Student: A lone tryptophan sits on a strand at this site on the bacterial cytochrome c biogenesis protein CcdA.

The target sequence: MSNIILVYITCEDREEAERIGRELLKKRLVACVNIINNVHSMYLWPPKKGRIEEANEVILLCKTLESKWKKVEKEVTKIHSYSTPEIAAIPFIHMNKKYSDWLKEELI

The starting nanobody: QLQLVESGGGLVQAGGSLRLSCTASGSAHSMGWFRQGPGKEREFVAYIITGNGAIYYADSVKGRFTISRDNAKNTLYLQMNSLKSEDTAVYYCAANAEYDRRQRVWGKGTRVTVSS

Predicted starting complex, target first:
């Protein structure tokens, strides 16, 4: 099975998620994106001495090939409003053939 | 903490121009303008990534508004031309700090009223 990944990106708001998603699609770095709005985030801040801080954020999920990872990370870092954005990849263990074939064809 | 001070709002006739300014107390990774019209949710207007100069506009303002920055003064500008009544809003400066902050910092806003 080809190395297909889900790229998980935390964004400030819907505008940012849409802007980044459109840029990645336009460059054919990802085949499809999903945007999850109204995410309640809780995290430790500041580093090492942190208390629980909270924020409302938006999650951008991207489907792409593992071979696109470095370019996706570079592009997102370049245009993300956070100085240290969360950009992570999760491998798909299984994907139905029809969808995976489409995804690979779009990312050539 | 990073502080932002806006200025330049006012009353202007439709078709006119106005320039907003925002001075930051320190370095920011990204800065931008948002606006909130009466009874509406806050919406994106324009944004700049300070290190590489990347600029983004909302479709509703492309070609009419220009965002720019004076690095020496830590000052962000929004030149607003061909103003429409729909541009009436409180305009907020926003910034994300250099040091791994997820929270956007906001100014108090400056009111722009476009009369017909």
């Amino acid at each position: 099975m080809s190395n297909i990944i889900l790229v998980y990106i935390t964004c400030e708001d819907r505008e940012e998620a849409e802007r980044i998603g459109r840029e990645l699609l336009k460059k054919r770095l990802v085949a499809c994106v999903n945007i999850i709005n109204n995410v309640h985030s809780m995290y430790l801040w500041p580093p090492k001495k942190g208390r629980i801080e909270e924020a409302n954020e938006v999650i951008l999920l991207c489907k792409t090939l593992e071979s696109k990872w470095k370019k996706v990370e570079k592009e997102v870092t370049k245009i993300h409003s956070y100085s240290t954005p969360e950009i992570a990849a999760i491998p798909f263990i299984h994907m139905n053939k029809k969808y995976s074939d489409w995804l690979k064809e779009e990312l050539i | 903490q990073l502080q932002l001070v806006e200025s330049g709002g006012g009353l202007v006739q439709a078709g006119g121009s106005l320039r907003l300014s925002c001075t930051a107390s320190g370095s920011a990774h990204s800065m931008g303008w948002f606006r909130q019209g009466p009874g509406k949710e806050r919406e994106f207007v324009a944004y700049i990534i300070t290190g590489n100069g990347a600029i983004y506009y909302a479709d509703s303002v492309k070609g009419r508004f220009t965002i720019s920055r004076d690095n020496a003064k830590n000052t962000l500008y929004l030149q607003m031309n061909s103003l429409k009544s729909e541009d009436t809003a409180v305009y907020y400066c926003a910034a994300n700090a250099e040091y791994d902050r997820r929270q956007r910092v906001w100014g108090k806003g400056t009111r722009v009223t476009v009369s017909s």

Tutor: Nothing here comes from an assay: structures and effects on binding alike are a model's predictions. Numbering runs sequentially along each chain, without an antibody scheme.

Student: Could I49N boost the binder's affinity?

Tutor: No, it likely reduces binding sharply. The binder's Ile49 rests against the target's Ile79, and with asparagine no reliable pose emerges. A polar amide probably suits that greasy contact poorly. The starting design remains the current lead.

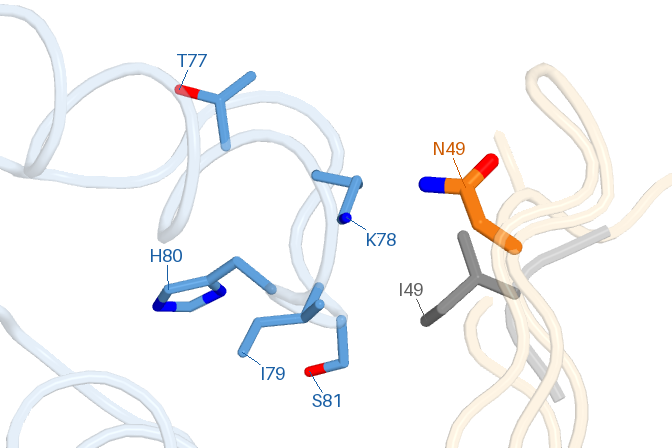
I49N near target Ile79 and Ser81, with the old side chain gray, the new one orange and target residues blue. These views use one predicted model apiece and draw its polar contacts as dashes; a bond that most other predictions lack is treated as absent in the text.

Student: Would you expect N96H+Q103N to loosen the hold?

Tutor: Yes, the predicted hold loosens. Binder His96 keeps asparagine's contacts with target Glu12 and Ser81 and adds Tyr82, while position 103 only grazes the target either way. Binder Arg104 even gains a salt bridge to Glu12, so the contacts don't explain the loss.

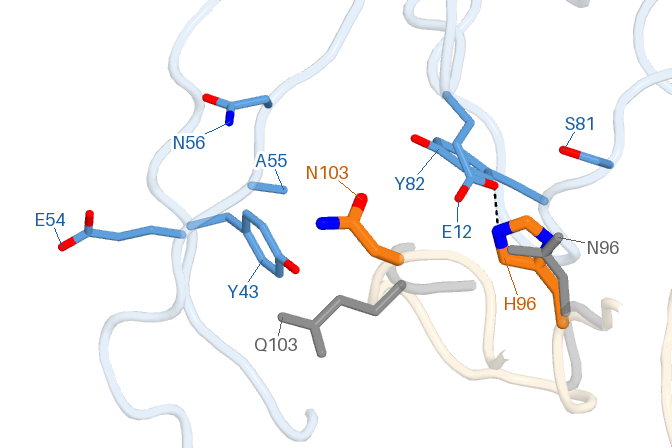
N96H+Q103N near target Glu12, Tyr43 and Tyr82.

Student: Is Q103N alone harmful or helpful?

Tutor: Harmful, the model suggests. Binder Gln103 merely brushes target Glu12, Tyr43 and Glu53, yet the shorter amide leaves the pose uncertain. Such light contacts offer little explanation.

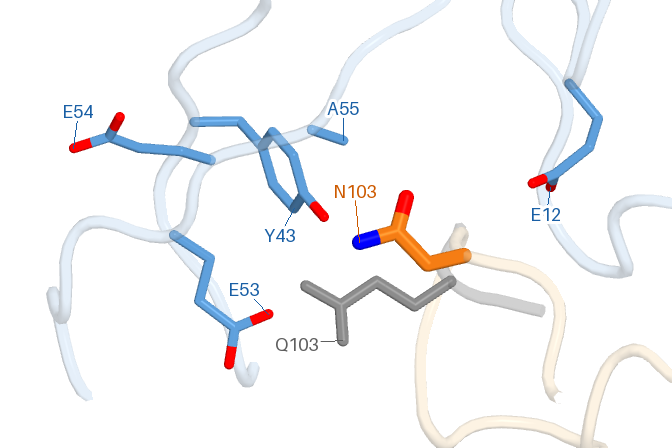
Q103N near target Glu12, Tyr43 and Glu53.

Student: Were the binder to carry N96L+D100S, how would it fare?

Tutor: Likely far worse than the current lead, with no dependable pose. Leucine cannot reproduce binder Asn96's hydrogen bond to target Glu12, and binder Asp100 normally leans on target Trp45. Either change could contribute.

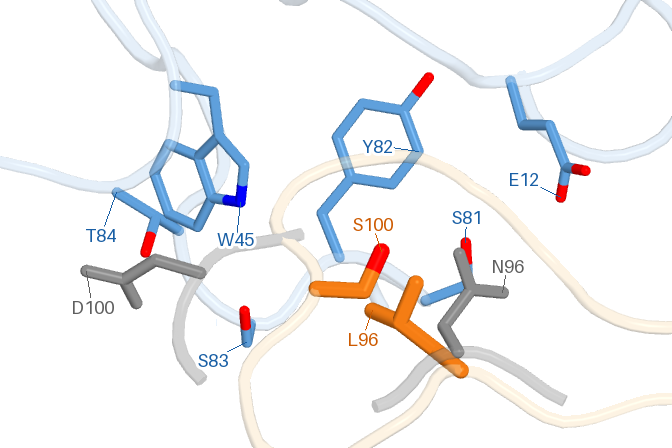
N96L+D100S near target Glu12, Trp45 and Ser81.

Student: Any binding benefit from H29L+D100L?

Tutor: None, it's a large predicted liability. Binder His29 hydrogen-bonds to the target's His80 backbone and lies along Ser81, Tyr82 and Ser83. Leucine's side chain cannot make that bond, though replacing binder Asp100 may also account for the unsettled pose.

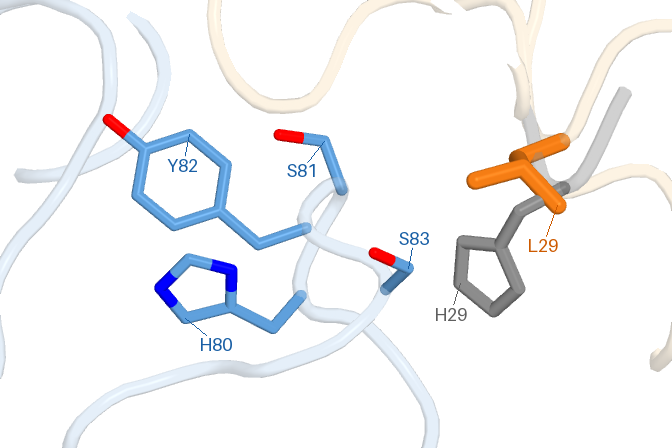
H29L near target His80, Ser81 and Tyr82.

Student: Could S30N+Y56D strengthen binding?

Tutor: No, it likely weakens it greatly, leaving no clear placement. Binder Ser30 hydrogen-bonds to the target's Ser81 backbone, and binder Tyr56 covers target Arg19 and Ile79. Added bulk at the former or the missing ring at the latter could be responsible.

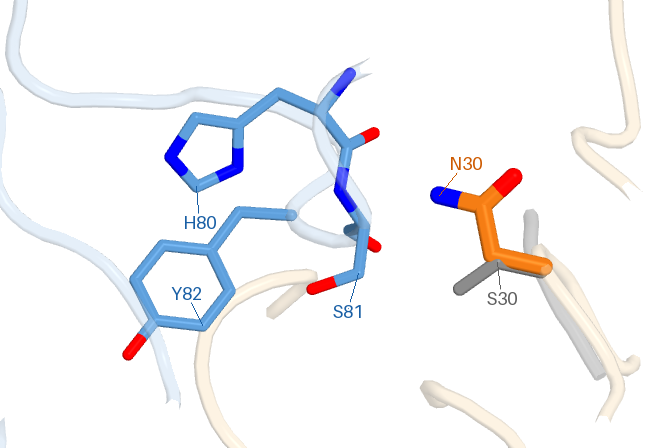
S30N overlaid on the earlier pose, near target His80, Ser81 and Tyr82.

Student: Would you expect S30H to loosen the grip?

Tutor: Yes, the modelled grip loosens drastically, and the pose becomes doubtful. Small serine reaches the target's Ser81 backbone, where a ring may not fit. That agrees with the previous round.

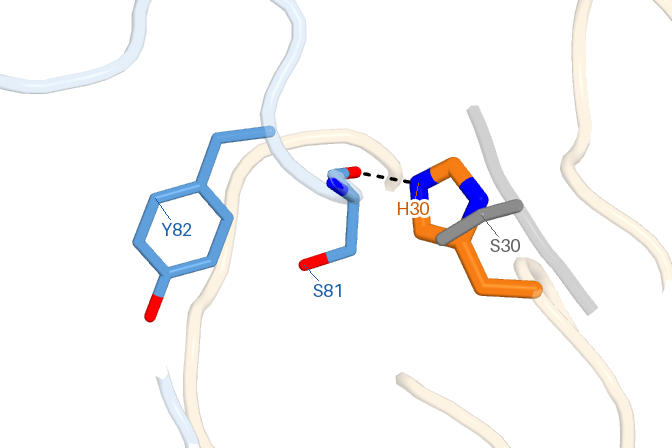
S30H near target Ser81 and Tyr82.

Student: Is N52Y+D100N harmful or helpful?

Tutor: Harmful, by prediction. The pair alters binder Asn52, which hydrogen-bonds to the target's Lys78 backbone, and removes a charge beside target Trp45. Without a trustworthy pose or single mutations, the cause stays open.

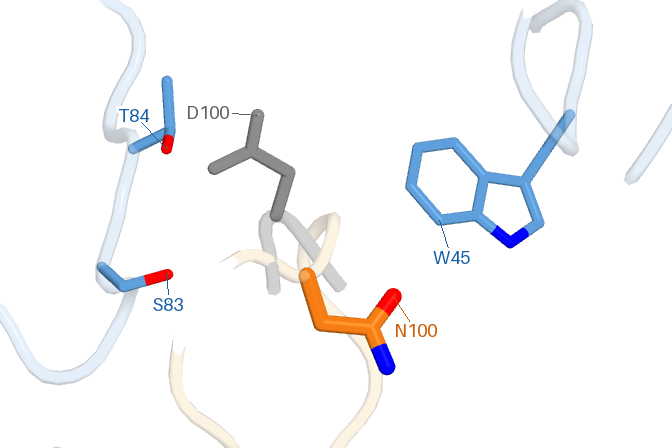
D100N near target Trp45, Ser83 and Thr84.

Student: How would a binder carrying H29Y fare?

Tutor: Likely far worse than the current lead, with no settled pose. Histidine fits along the target loop from His80 to Ser83. Tyrosine keeps a ring but may be too long to preserve the backbone hydrogen bond.

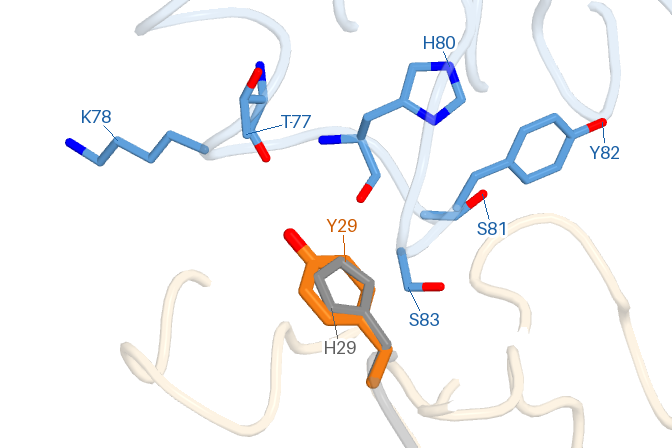
H29Y overlaid on the earlier pose, near target His80, Tyr82 and Ser83.

Student: Any benefit from Y56Q+R102F?

Tutor: None, predicted binding falls steeply, and no convincing complex forms. Binder Arg102 lies against target Tyr43 and Tyr82 and forms a salt bridge with Glu57, which phenylalanine cannot do. The binder also loses Tyr56's ring, so neither mutation takes sole blame.

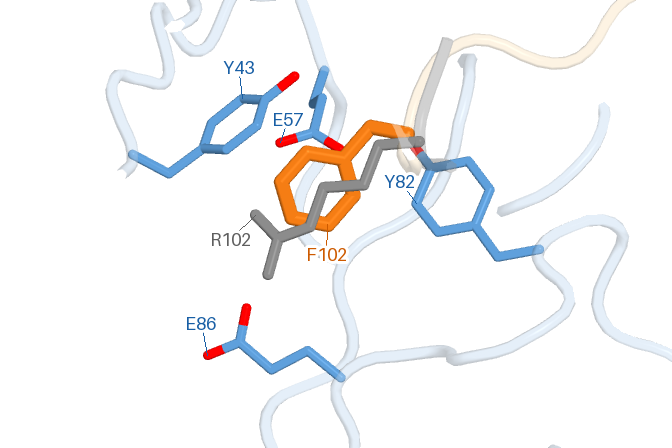
R102F near target Tyr43, Glu57 and Tyr82.

Student: Could R102M boost affinity?

Tutor: No, it likely reduces it. Methionine still nestles against target Tyr43, Glu57 and Tyr82, but the salt bridge is gone. Arginine's charge therefore seems to matter beyond its long chain.

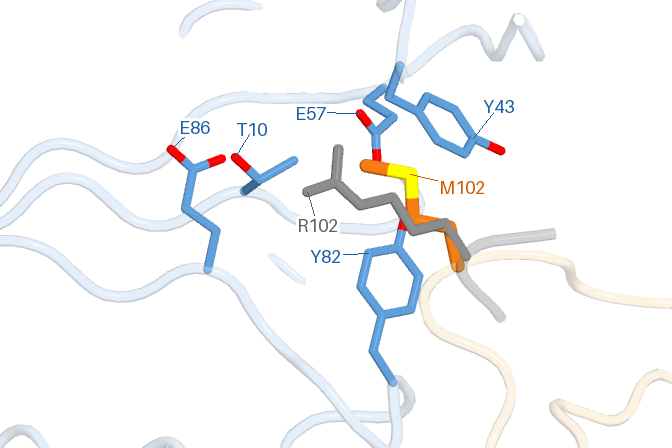
R102M near target Tyr43, Glu57 and Tyr82.

Student: Would you expect H29T+D100F to loosen the hold?

Tutor: Yes, severely in the model, which cannot place the binder reliably. Threonine may fall short of the target's His80 backbone, and phenylalanine may crowd target Trp45 where aspartate fits. This round cannot separate them.

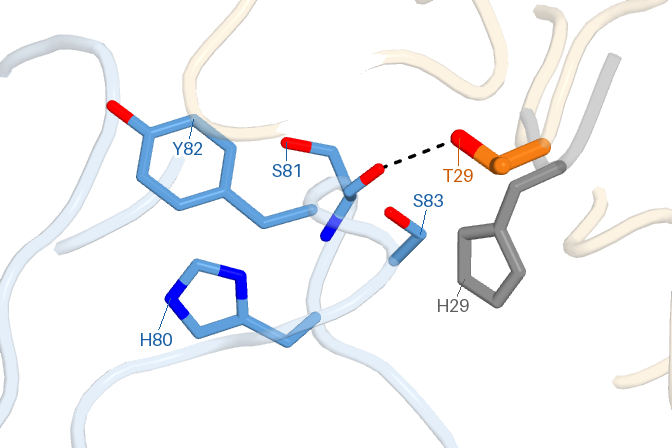
H29T near target His80, Ser81 and Tyr82.

Student: Is R102L+R104H harmful or helpful?

Tutor: Very harmful, it is predicted, with the pose unresolved. Binder Arg102 and Arg104 pair with target Glu57 and Asp13 respectively. Removing both positive charges probably suits this acidic surface badly.

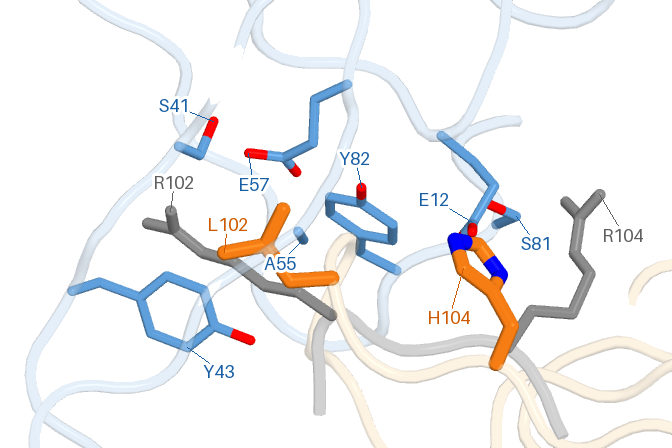
R102L+R104H overlaid on the earlier pose, near target Glu12, Tyr43 and Glu57.

Student: Were the binder to carry Y99D+D100S, how would it do?

Tutor: Likely on par with the current lead, which stays. Binder position 99 only skims target Trp45 either way. Binder Ser100 trades aspartate's Trp45 contact for a hydrogen bond from its own backbone to target Ser83, perhaps an even exchange.

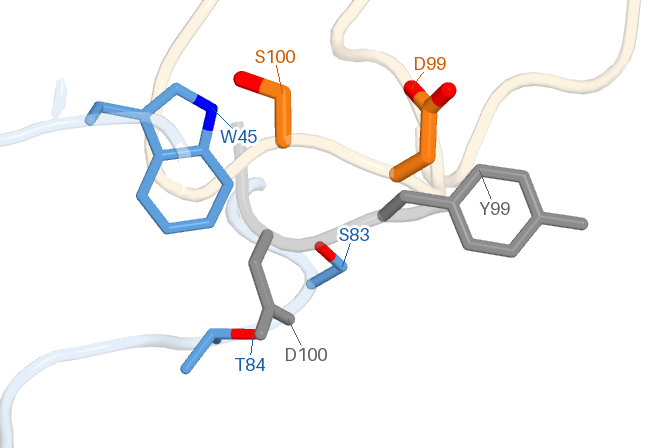
Y99D+D100S near target Trp45, Ser83 and Thr84.

Student: Any binding benefit from D100T+R101G?

Tutor: No predicted benefit, no harm, and the pair isn't kept. Binder Asp100 and Arg101 both rest on target Trp45, while their replacements hardly reach the target. That packing appears dispensable in this design.

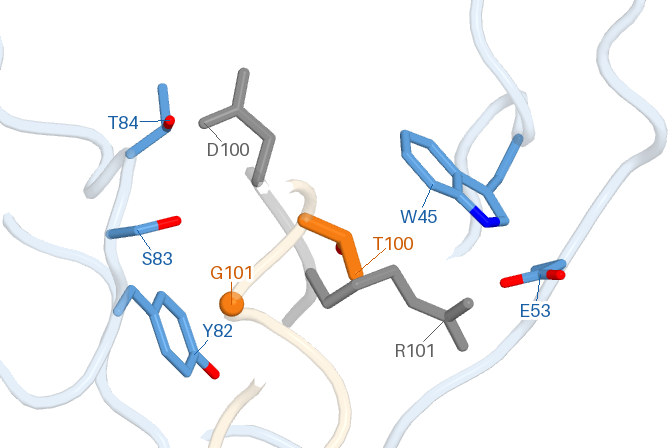
D100T+R101G near target Trp45, Glu53 and Ser83.

Student: Could Y47K boost binding?

Tutor: Yes, it likely does, and this becomes the current lead. Binder Tyr47 sits against target Ser81, whereas lysine forms salt bridges with target Glu12, Asp13 and Glu15. Binder Arg104 also gains a bridge to Glu12. Matching this acidic patch seems to outweigh both the like charge of nearby target Arg19 and binder His29's lost contacts with target His80, Ser81 and Tyr82.

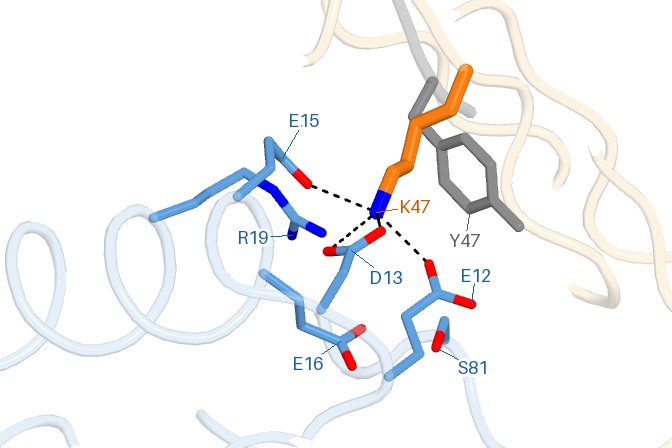
Y47K near target Glu12, Asp13, Glu15 and Arg19.

Student: Would you expect N96H to loosen this new lead's hold?

Tutor: Yes, the computed hold loosens greatly. Binder Asn96 now has no stable contact, while histidine hydrogen-bonds to target Glu12 and touches Ser81 and Tyr82. Binder His29 returns to that loop too. However, binder Lys47 loses its bridge to target Asp13 and its packing against Glu15, and binder Arg102 stops packing against target Glu57. The new contacts may displace more valuable ones.

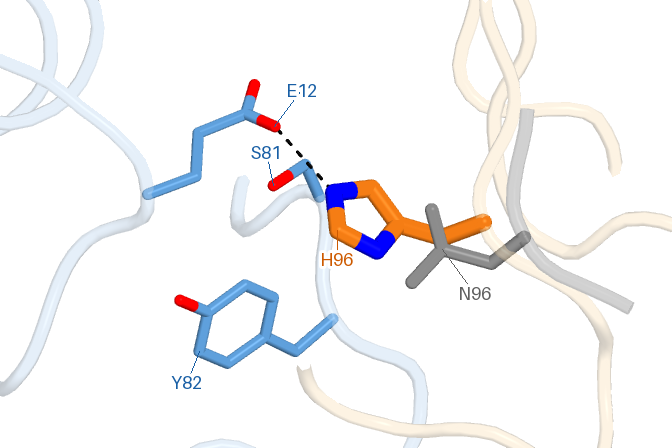
N96H near target Glu12, Ser81 and Tyr82, with the old binder overlaid on the new pose.

Student: Is D100S harmful or helpful here?

Tutor: Harmful, according to the prediction, so it is dropped. In this lead, binder Asp100 lies against target Ser83 and hydrogen-bonds to its backbone and side chain. Serine offers only a bond through its own backbone. Binder His29 regains its loop contacts, but Lys47 loses packing against target Glu15. Aspartate's value seems to depend on its surroundings, since serine is tolerated alongside Y99D in the starting design.

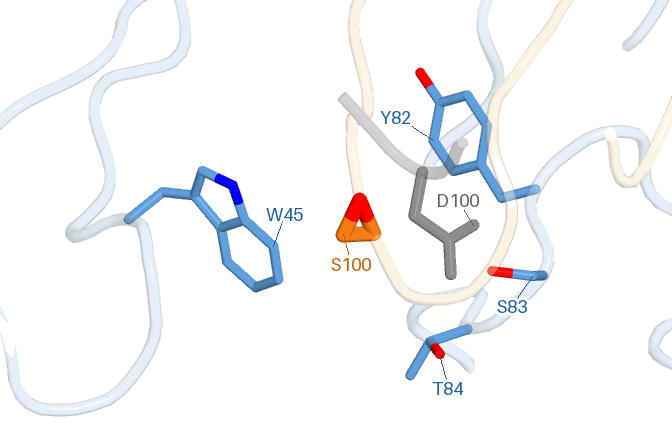
D100S near target Trp45, Ser83 and Thr84.

Student: Were the binder to carry Y99D+Q103N, how would it fare?

Tutor: Likely better than the current lead, so both are kept. Binder Asp99 replaces tyrosine's packing against target Ser83 with a hydrogen bond, and neighboring Asp100 gains hydrogen bonds and packing with target Thr84. Binder Asn103 retains glutamine's bonds to target Tyr43 and the Glu54 backbone. A closer polar fit to the loop may explain the gain, but neither mutation is isolated in this background.

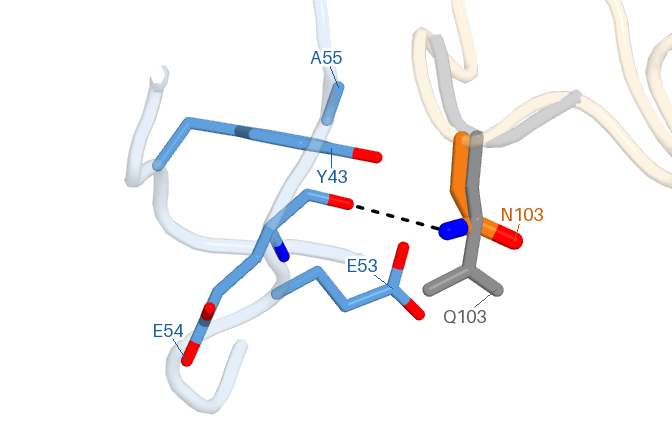
Q103N near target Tyr43, Glu53 and Glu54.

Student: Which design comes out best overall?

Tutor: The one carrying Y47K+Y99D+Q103N, predicted to bind far better than the start, with a confidently modelled interface.

Its sequence: QLQLVESGGGLVQAGGSLRLSCTASGSAHSMGWFRQGPGKEREFVAKIITGNGAIYYADSVKGRFTISRDNAKNTLYLQMNSLKSEDTAVYYCAANAEDDRRNRVWGKGTRVTVSS

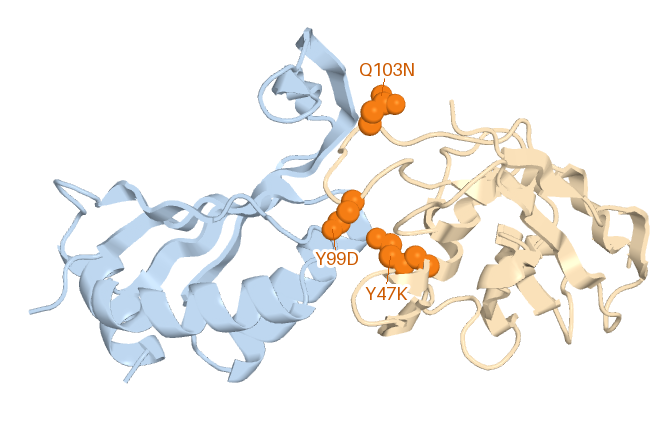
The whole final complex, with the target pale blue, the binder pale orange and the side chains of Y47K+Y99D+Q103N as orange spheres.

Student: What does this target want from a binder?

Tutor: The predictions favor positive side chains facing its acids: binder Lys47 at target Glu12, Asp13 and Glu15, with binder Arg104 sharing that patch. Binder Arg102 supplies both charge for target Glu57 and a long chain against Tyr43 and Tyr82.

They also favor short hydrogen-bonding partners for target Ser83 and Thr84, here binder Asp99 and Asp100. Binder Glu98, Asp100 and Arg101 surround target Trp45, though no round shows that packing to be essential. Nonpolar and aromatic surfaces complete the fit, with binder Phe44, Ile49 and Tyr56 against target Glu15, Ser81 and Arg19 respectively.

On the binder, they disfavor neutralizing Arg102, putting asparagine at 49, enlarging Ser30 or placing histidine at 96. Every variant replacing His29 fares poorly in the starting design, although it is absent from the final contacts. Above all, they argue against adding contacts at the expense of the charge pairs.